# Changing a nanobody against a DUF35 protein

The target is a DUF35 domain-containing protein from candidate division MSBL1.

Target sequence: MEGIKCRGCGRLYVPPMMTCISCGSNEFDRVEFEGRGDIVTYTVIHVPPREYKNEAPYTVAIIELEEGAKVTGRVKGDPEKLAIGKSVKLLSEGKYYLFKLITN

Starting nanobody, numbered sequentially along the chain: DVQLVESGGGLVQPGGSLRLSCAYSGSVSGIYNEDWYRQAPGKERELVAGILRYKYTGADSTNYADSVKGRFTISRDSAKNTVYLQMNSLKPEDTAVYYCNAVQIIRRRQYIYWGQGTQVTVSS

Every structure and outcome here is a computed prediction, and none comes from an experiment.

## Round 1

What does I112→Y, in the binder's CDR3, do to predicted binding?

Result: It is predicted to weaken binding greatly. I112 rests against target C9 and R11, whereas the tyrosine variant has no reliable modelled placement. The larger ring may not fit this patch. The starting design remains the parent sequence, the best so far, on which the next change is made.

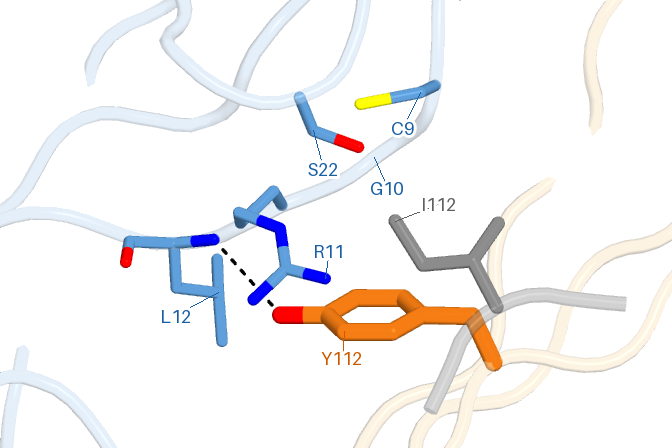
I112→Y near target C9, G10 and R11, with the old side chain gray, the new one orange and target residues blue. In every panel, a dashed line is a polar contact in that particular model; only those that persist from model to model count as bonds in the text.

## Round 2

How does the binder fare with Y56→F/R108→T, in CDR2 and CDR3?

Result: It is a far poorer predicted binder, and both changes are dropped. In the parent sequence, Y56 hydrogen-bonds to target E66, and R108 forms salt bridges with target D38 and E66. Removing both the hydroxyl and the positive charge plausibly leaves these acids short of partners, but the variant's placement is uncertain and the two effects cannot be separated.

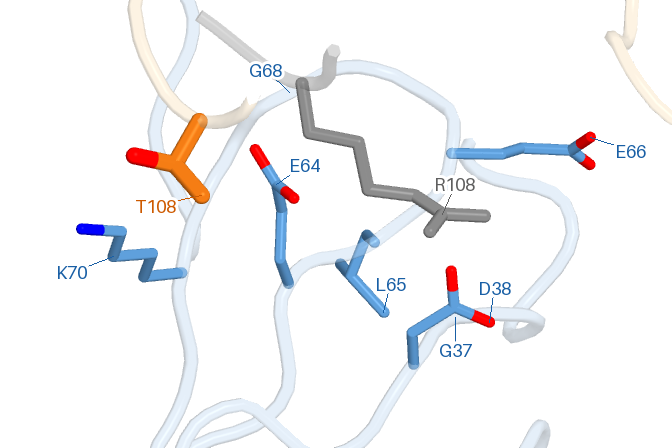
R108→T beside target D38, E64 and E66.

## Round 3

What happens with Y56→S/R108→K at the same positions?

Result: The pair is predicted to strengthen binding greatly, and it enters the parent sequence. S56 keeps the backbone hydrogen bond to target E34 and trades tyrosine's bond to E66 for bonds to target E34 and R36. K108 preserves both salt bridges and also lies against target L65. A small hydroxyl and a flexible positive side chain appear to suit this largely acidic surface, though neither can take the credit alone.

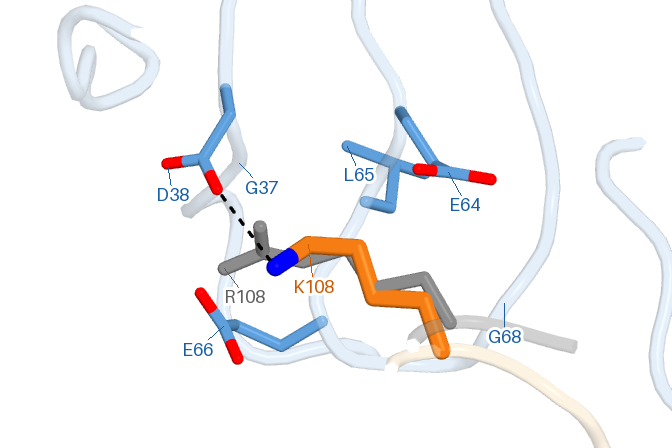
R108→K among target D38, E64, L65 and E66.

## Round 4

Does Y32→Q/S56→P, in CDR1 and CDR2, help or hurt?

Result: The variant is a much poorer predicted binder and is set aside. Binder Y32 sits against target L12 and E67 and hydrogen-bonds to E67, while S56 bonds to target E34 and R36. Neither replacement holds a consistent contact, and the binder shifts. Glutamine lacks the broad ring, and proline has neither a hydroxyl nor a backbone NH, so either could contribute.

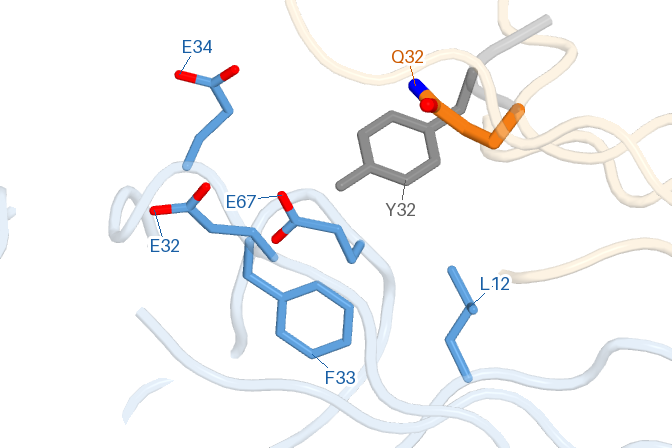
Y32→Q near target L12, F33 and E67.

## Round 5

What comes of L52→F/Y54→F/K108→W/I112→V, across CDR2 and CDR3?

Result: These changes are predicted to weaken binding sharply, and none is kept. In the parent sequence, L52 touches target V31, Y54 bonds to the target E32 backbone, and I112 covers target C9, G10 and R11. The variant cannot be placed with confidence. Tryptophan cannot reproduce the salt bridges of K108, which is one possible cause among several.

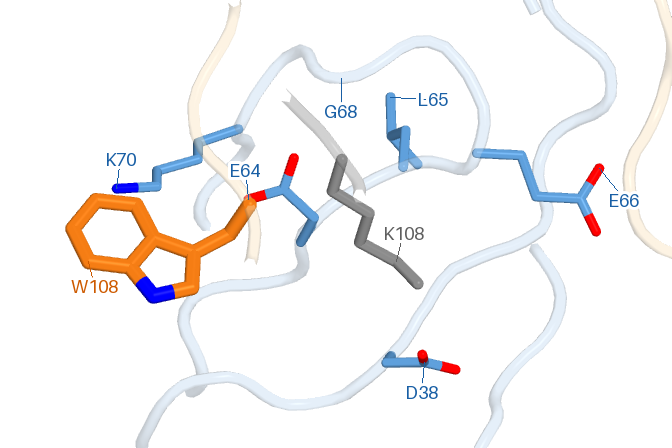
K108→W beside target D38, E64 and E66.

## Round 6

How does N101→Y/I112→E, both in CDR3, compare with the parent sequence?

Result: It is a far poorer predicted binder, so the parent sequence stands. Binder N101 hydrogen-bonds to target K5, and I112 supplies nonpolar packing. No dependable complex emerges for the variant. Bulk at 101 or charge at 112 could be responsible.

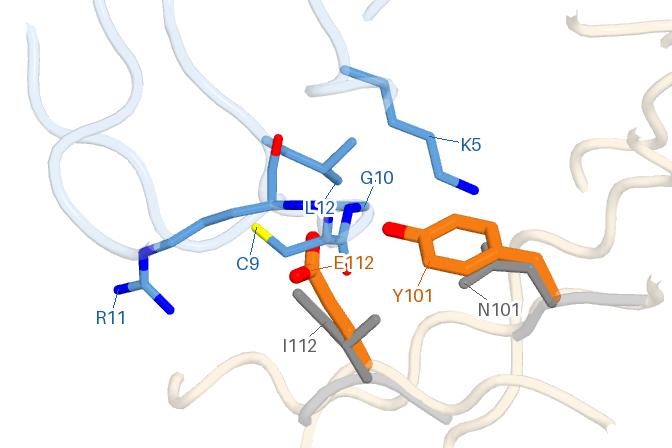
N101→Y/I112→E laid onto the earlier design's pose, near target K5, C9 and R11.

## Round 7

What is the effect of Y32→S/K108→E, in CDR1 and CDR3?

Result: Binding is predicted to weaken greatly, and the pair is discarded. Serine removes the ring that meets target L12 and E67. Glutamate puts a negative charge where K108 pairs with target D38 and E66. Repulsion is a reasonable guess, but there is no trustworthy pose to check it against, and the lost ring may matter too.

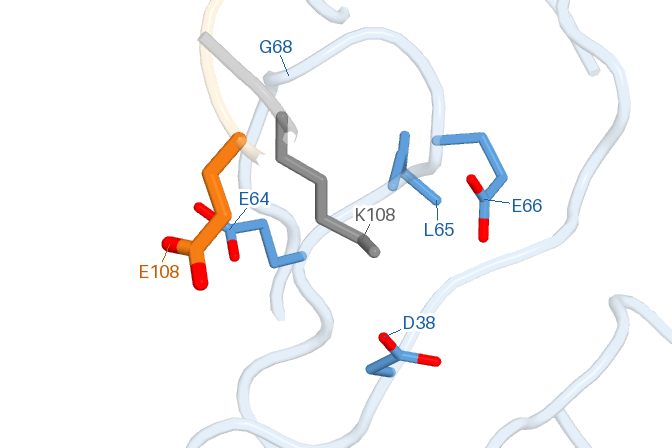
K108→E superimposed on the earlier design's pose, beside target D38, E64 and E66.

## Round 8

What does K108→Y do on its own?

Result: It makes a much poorer predicted binder, and K108 stays. Y108 makes a backbone hydrogen bond to target E64 and leans on target E64 and K70, but the salt bridges to D38 and E66 are gone. Binder K55 also loses its bridge to target E66. The new packing apparently cannot replace a positive charge at this acidic patch.

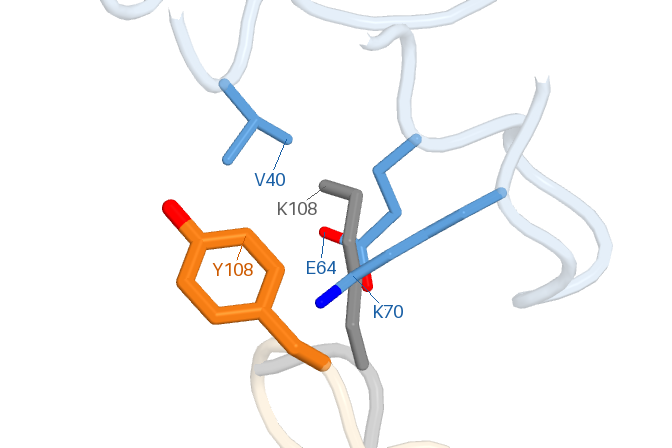
K108→Y near target V40, E64 and K70, with the old binder laid onto the new pose.

## Round 9

How does the design respond to L52→Y in CDR2?

Result: The change is predicted to weaken binding, so L52 is retained. Y52 still touches target V31 and adds a hydrogen bond to the target E32 backbone. Elsewhere, binder Y37 gains a backbone partner in target R7, while binder N33 loses its bond to target K5. These mixed contacts do not clearly explain the outcome.

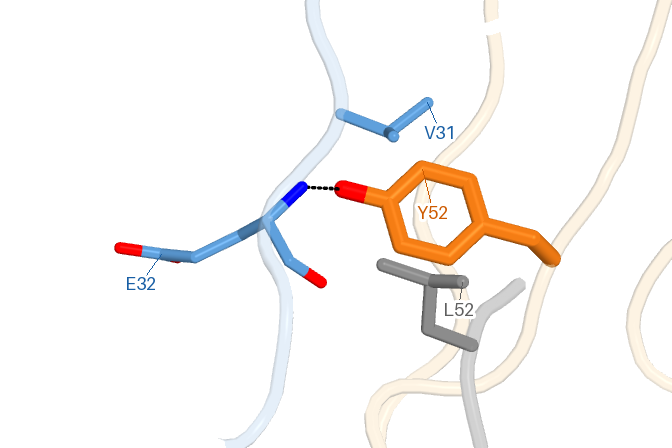
L52→Y next to target V31 and E32.

## Round 10

What follows from S56→A in CDR2?

Result: The variant is a far poorer predicted binder and is not kept. A56 retains the backbone hydrogen bond to target E34 but loses the side-chain bonds to target E34 and R36, along with the packing against R36. Alanine is serine without its hydroxyl, which suggests that this group matters at such a charged site.

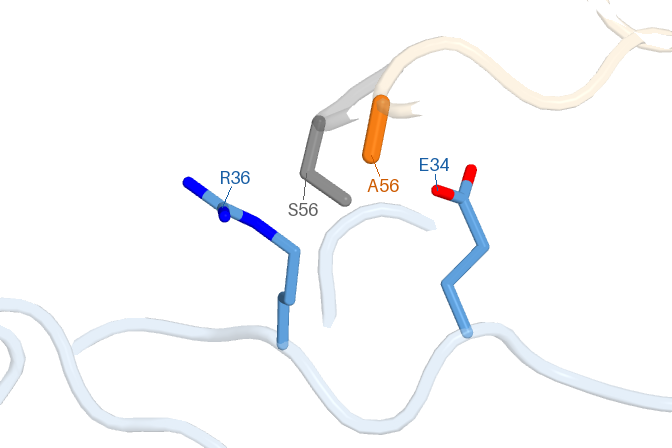
S56→A beside target E34 and R36.

## Round 11

Is I112→K, in CDR3, a gain or a loss?

Result: It is predicted to weaken binding severely, and I112 stays. Isoleucine lies across target C9, G10 and R11, while the lysine variant finds no convincing position. A positive charge may be unwelcome near target R11, but tyrosine also fares badly here, so losing isoleucine's fit is the more general inference.

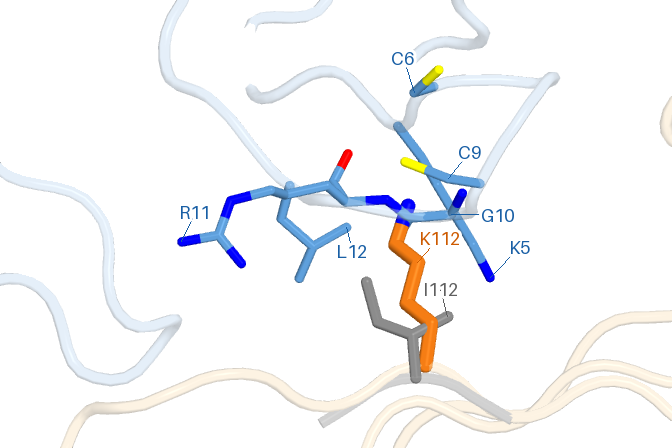
I112→K laid onto the earlier design's pose, near target C9, G10 and R11.

## Round 12

What happens when Y32→E/K108→Y are made together?

Result: This is a much poorer predicted binder, leaving the parent sequence unchanged. Binder E32 loses tyrosine's hold on target L12 and E67, Y108 rests only on target E64, and the binder moves. K108→Y is already costly alone in round 8, so the share due to position 32 is unknown.

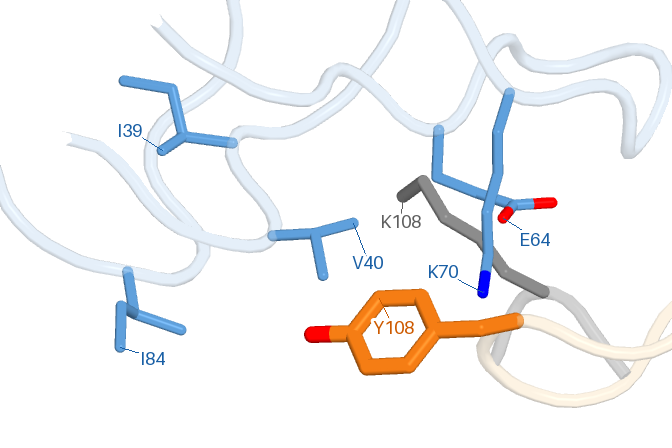
K108→Y near target V40, E64 and K70, with the old binder superimposed on the new pose.

## Round 13

How does I112→P in CDR3 fare?

Result: Proline is predicted to weaken binding greatly and is dropped. Where I112 fits against target C9, G10 and R11, P112 only grazes target C9 and S22. Binder L52 also loses touch with target V31. Proline's ring probably fills the site poorly and may distort the backbone.

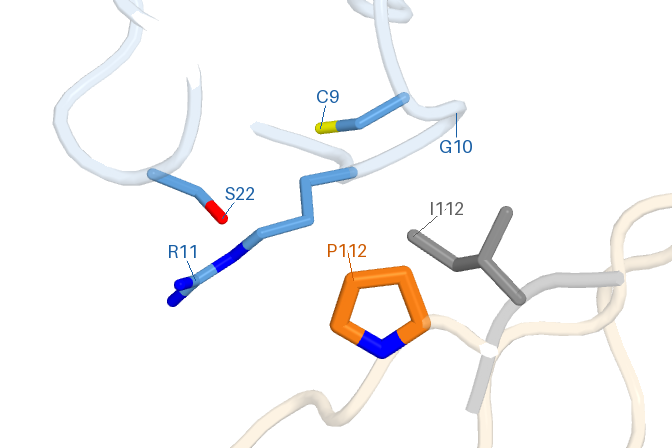
I112→P near target C9, G10, R11 and S22.

## Round 14

What does Y54→L in CDR2 do?

Result: It gives a better predicted binder, which becomes the parent sequence. L54 gives up tyrosine's hydrogen bond to the target E32 backbone and lies against target E32 and E34. Binder Y32 now bonds to that backbone and touches target F33, and binder Q110 gains a backbone bond to target R11. These gains may outweigh the salt bridges that binder K55 and K108 lose with target E66.

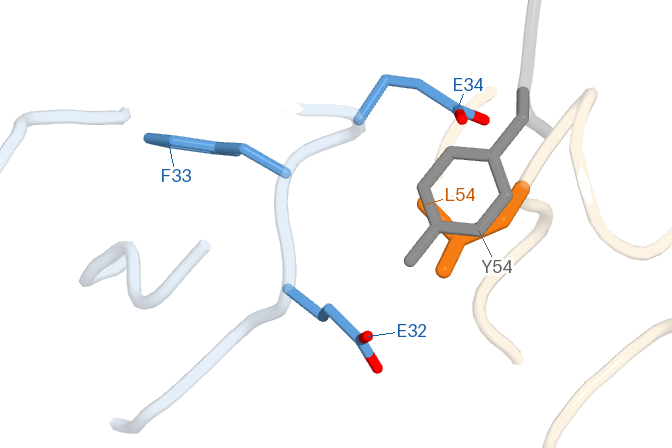
Y54→L beside target E32, F33 and E34.

## Round 15

What is the outcome of L54→F/I112→P, in CDR2 and CDR3?

Result: The pair is predicted to weaken binding sharply and is set aside. F54 adds target F33 to leucine's contacts, but P112 merely brushes target C9. The binder shifts, and its Y32 loses contacts with target L12, E32 and F33. Given round 13, proline could account for the decline, leaving the effect of F54 unresolved.

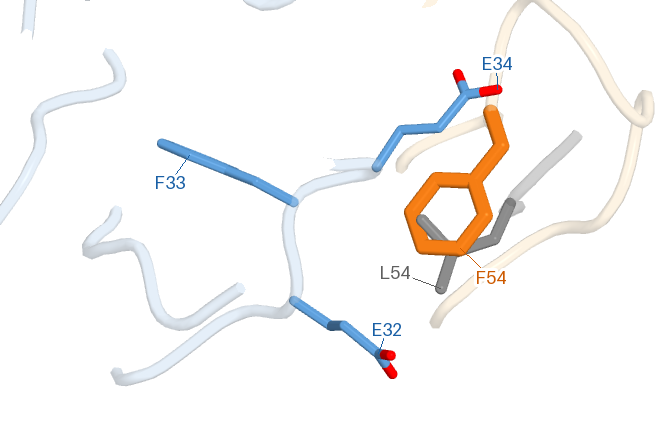
L54→F next to target E32, F33 and E34.

## Round 16

How does S56→R/V103→I/I105→N/I112→W, spanning CDR2 and CDR3, turn out?

Result: It is a far poorer predicted binder, and no change is carried forward. In the parent sequence, S56 bonds to target E34, V103 meets target L12, I105 meets target E67, and I112 covers target C9 to R11. The variant has no reliable placement. Earlier rounds make the loss of I112 and of the hydroxyl at 56 likely suspects, though neither is isolated here.

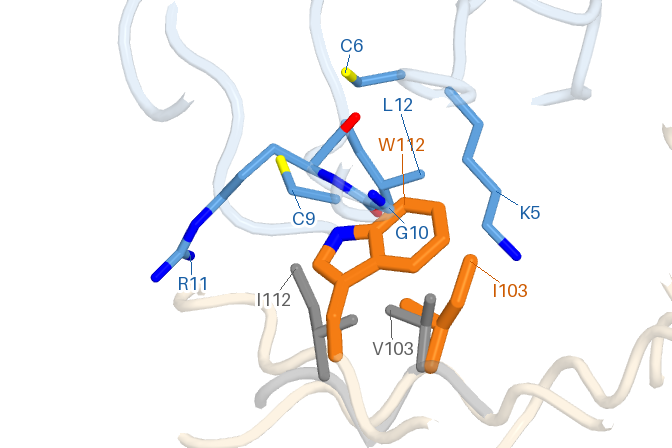
V103→I/I112→W laid onto the earlier design's pose, near target C9, G10, R11 and L12.

## Round 17

Does N33→E/K55→Y, in CDR1 and CDR2, help or hurt?

Result: Binding is predicted to weaken greatly, so the parent sequence holds. Binder N33 hydrogen-bonds to target K5, and the backbone of binder K55 bonds to target E34. Both changes make the binder more negative, which may suit this acid-rich face poorly, but the variant's pose is too uncertain to show a cause.

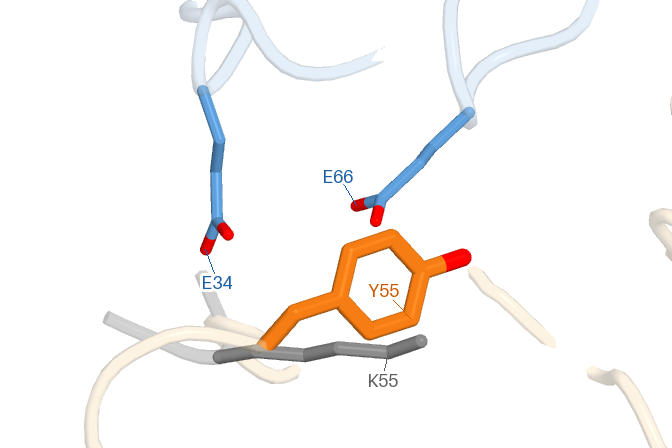
K55→Y near target E34 and E66.

## Round 18

What comes of G30→N/N33→S/S56→Y/T57→S, in CDR1 and CDR2?

Result: Together they are predicted to strengthen binding, and all are kept. Y56 retains the backbone bond to target E34, spreads over target E34, R36 and E66, and hydrogen-bonds to E66. Unlike T57, which has no lasting contact, S57 bonds to target E34 through both backbone and side chain, perhaps taking over the role of S56. S33 preserves the bond to target K5, and position 30 has no consistent contact before or after. The gain cannot be assigned to any single change.

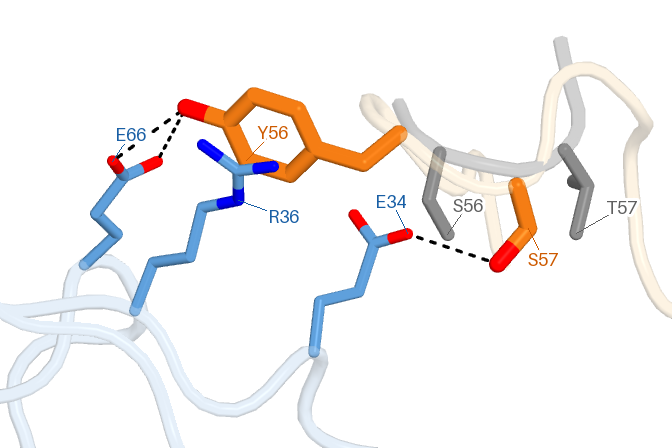
S56→Y/T57→S beside target E34, R36 and E66.

## The overall best design

The design from round 18 is a far better predicted binder than the start. It carries G30→N/N33→S/Y54→L/T57→S/R108→K, with position 56 back at its original tyrosine.

Final sequence: DVQLVESGGGLVQPGGSLRLSCAYSGSVSNIYSEDWYRQAPGKERELVAGILRLKYSGADSTNYADSVKGRFTISRDSAKNTVYLQMNSLKPEDTAVYYCNAVQIIRKRQYIYWGQGTQVTVSS

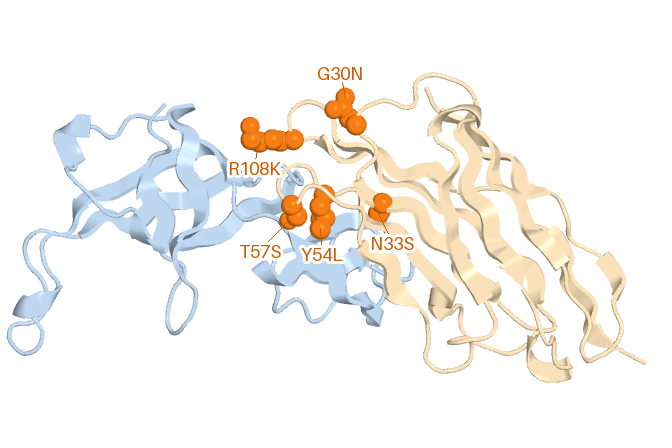
The whole final complex, with the target pale blue, the binder pale orange and side chains that differ from the start as orange spheres.

## What this target wants from a binder

In CDR3, the predictions favor isoleucine at 112, against target C9, G10 and R11, and a positive side chain at 108, facing the acidic patch around target D38.

In CDR2, they favor a hydroxyl-bearing serine or tyrosine at 56, with binder residues 55 to 57 hydrogen-bonding to target E34. Leucine is preferred to tyrosine at both 52 and 54, along target V31 to E34, even though tyrosine offers a hydrogen bond. In CDR1, the best designs keep Y32 against target L12 and E67 and a small polar residue at 33 for target K5, though neither position is changed alone.

The predictions argue most directly against tyrosine, lysine or proline at 112, tyrosine at 108 and alanine at 56. Other replacements at 112, and other uncharged or acidic residues at 108, also appear only in much poorer predicted binders, but always alongside further changes.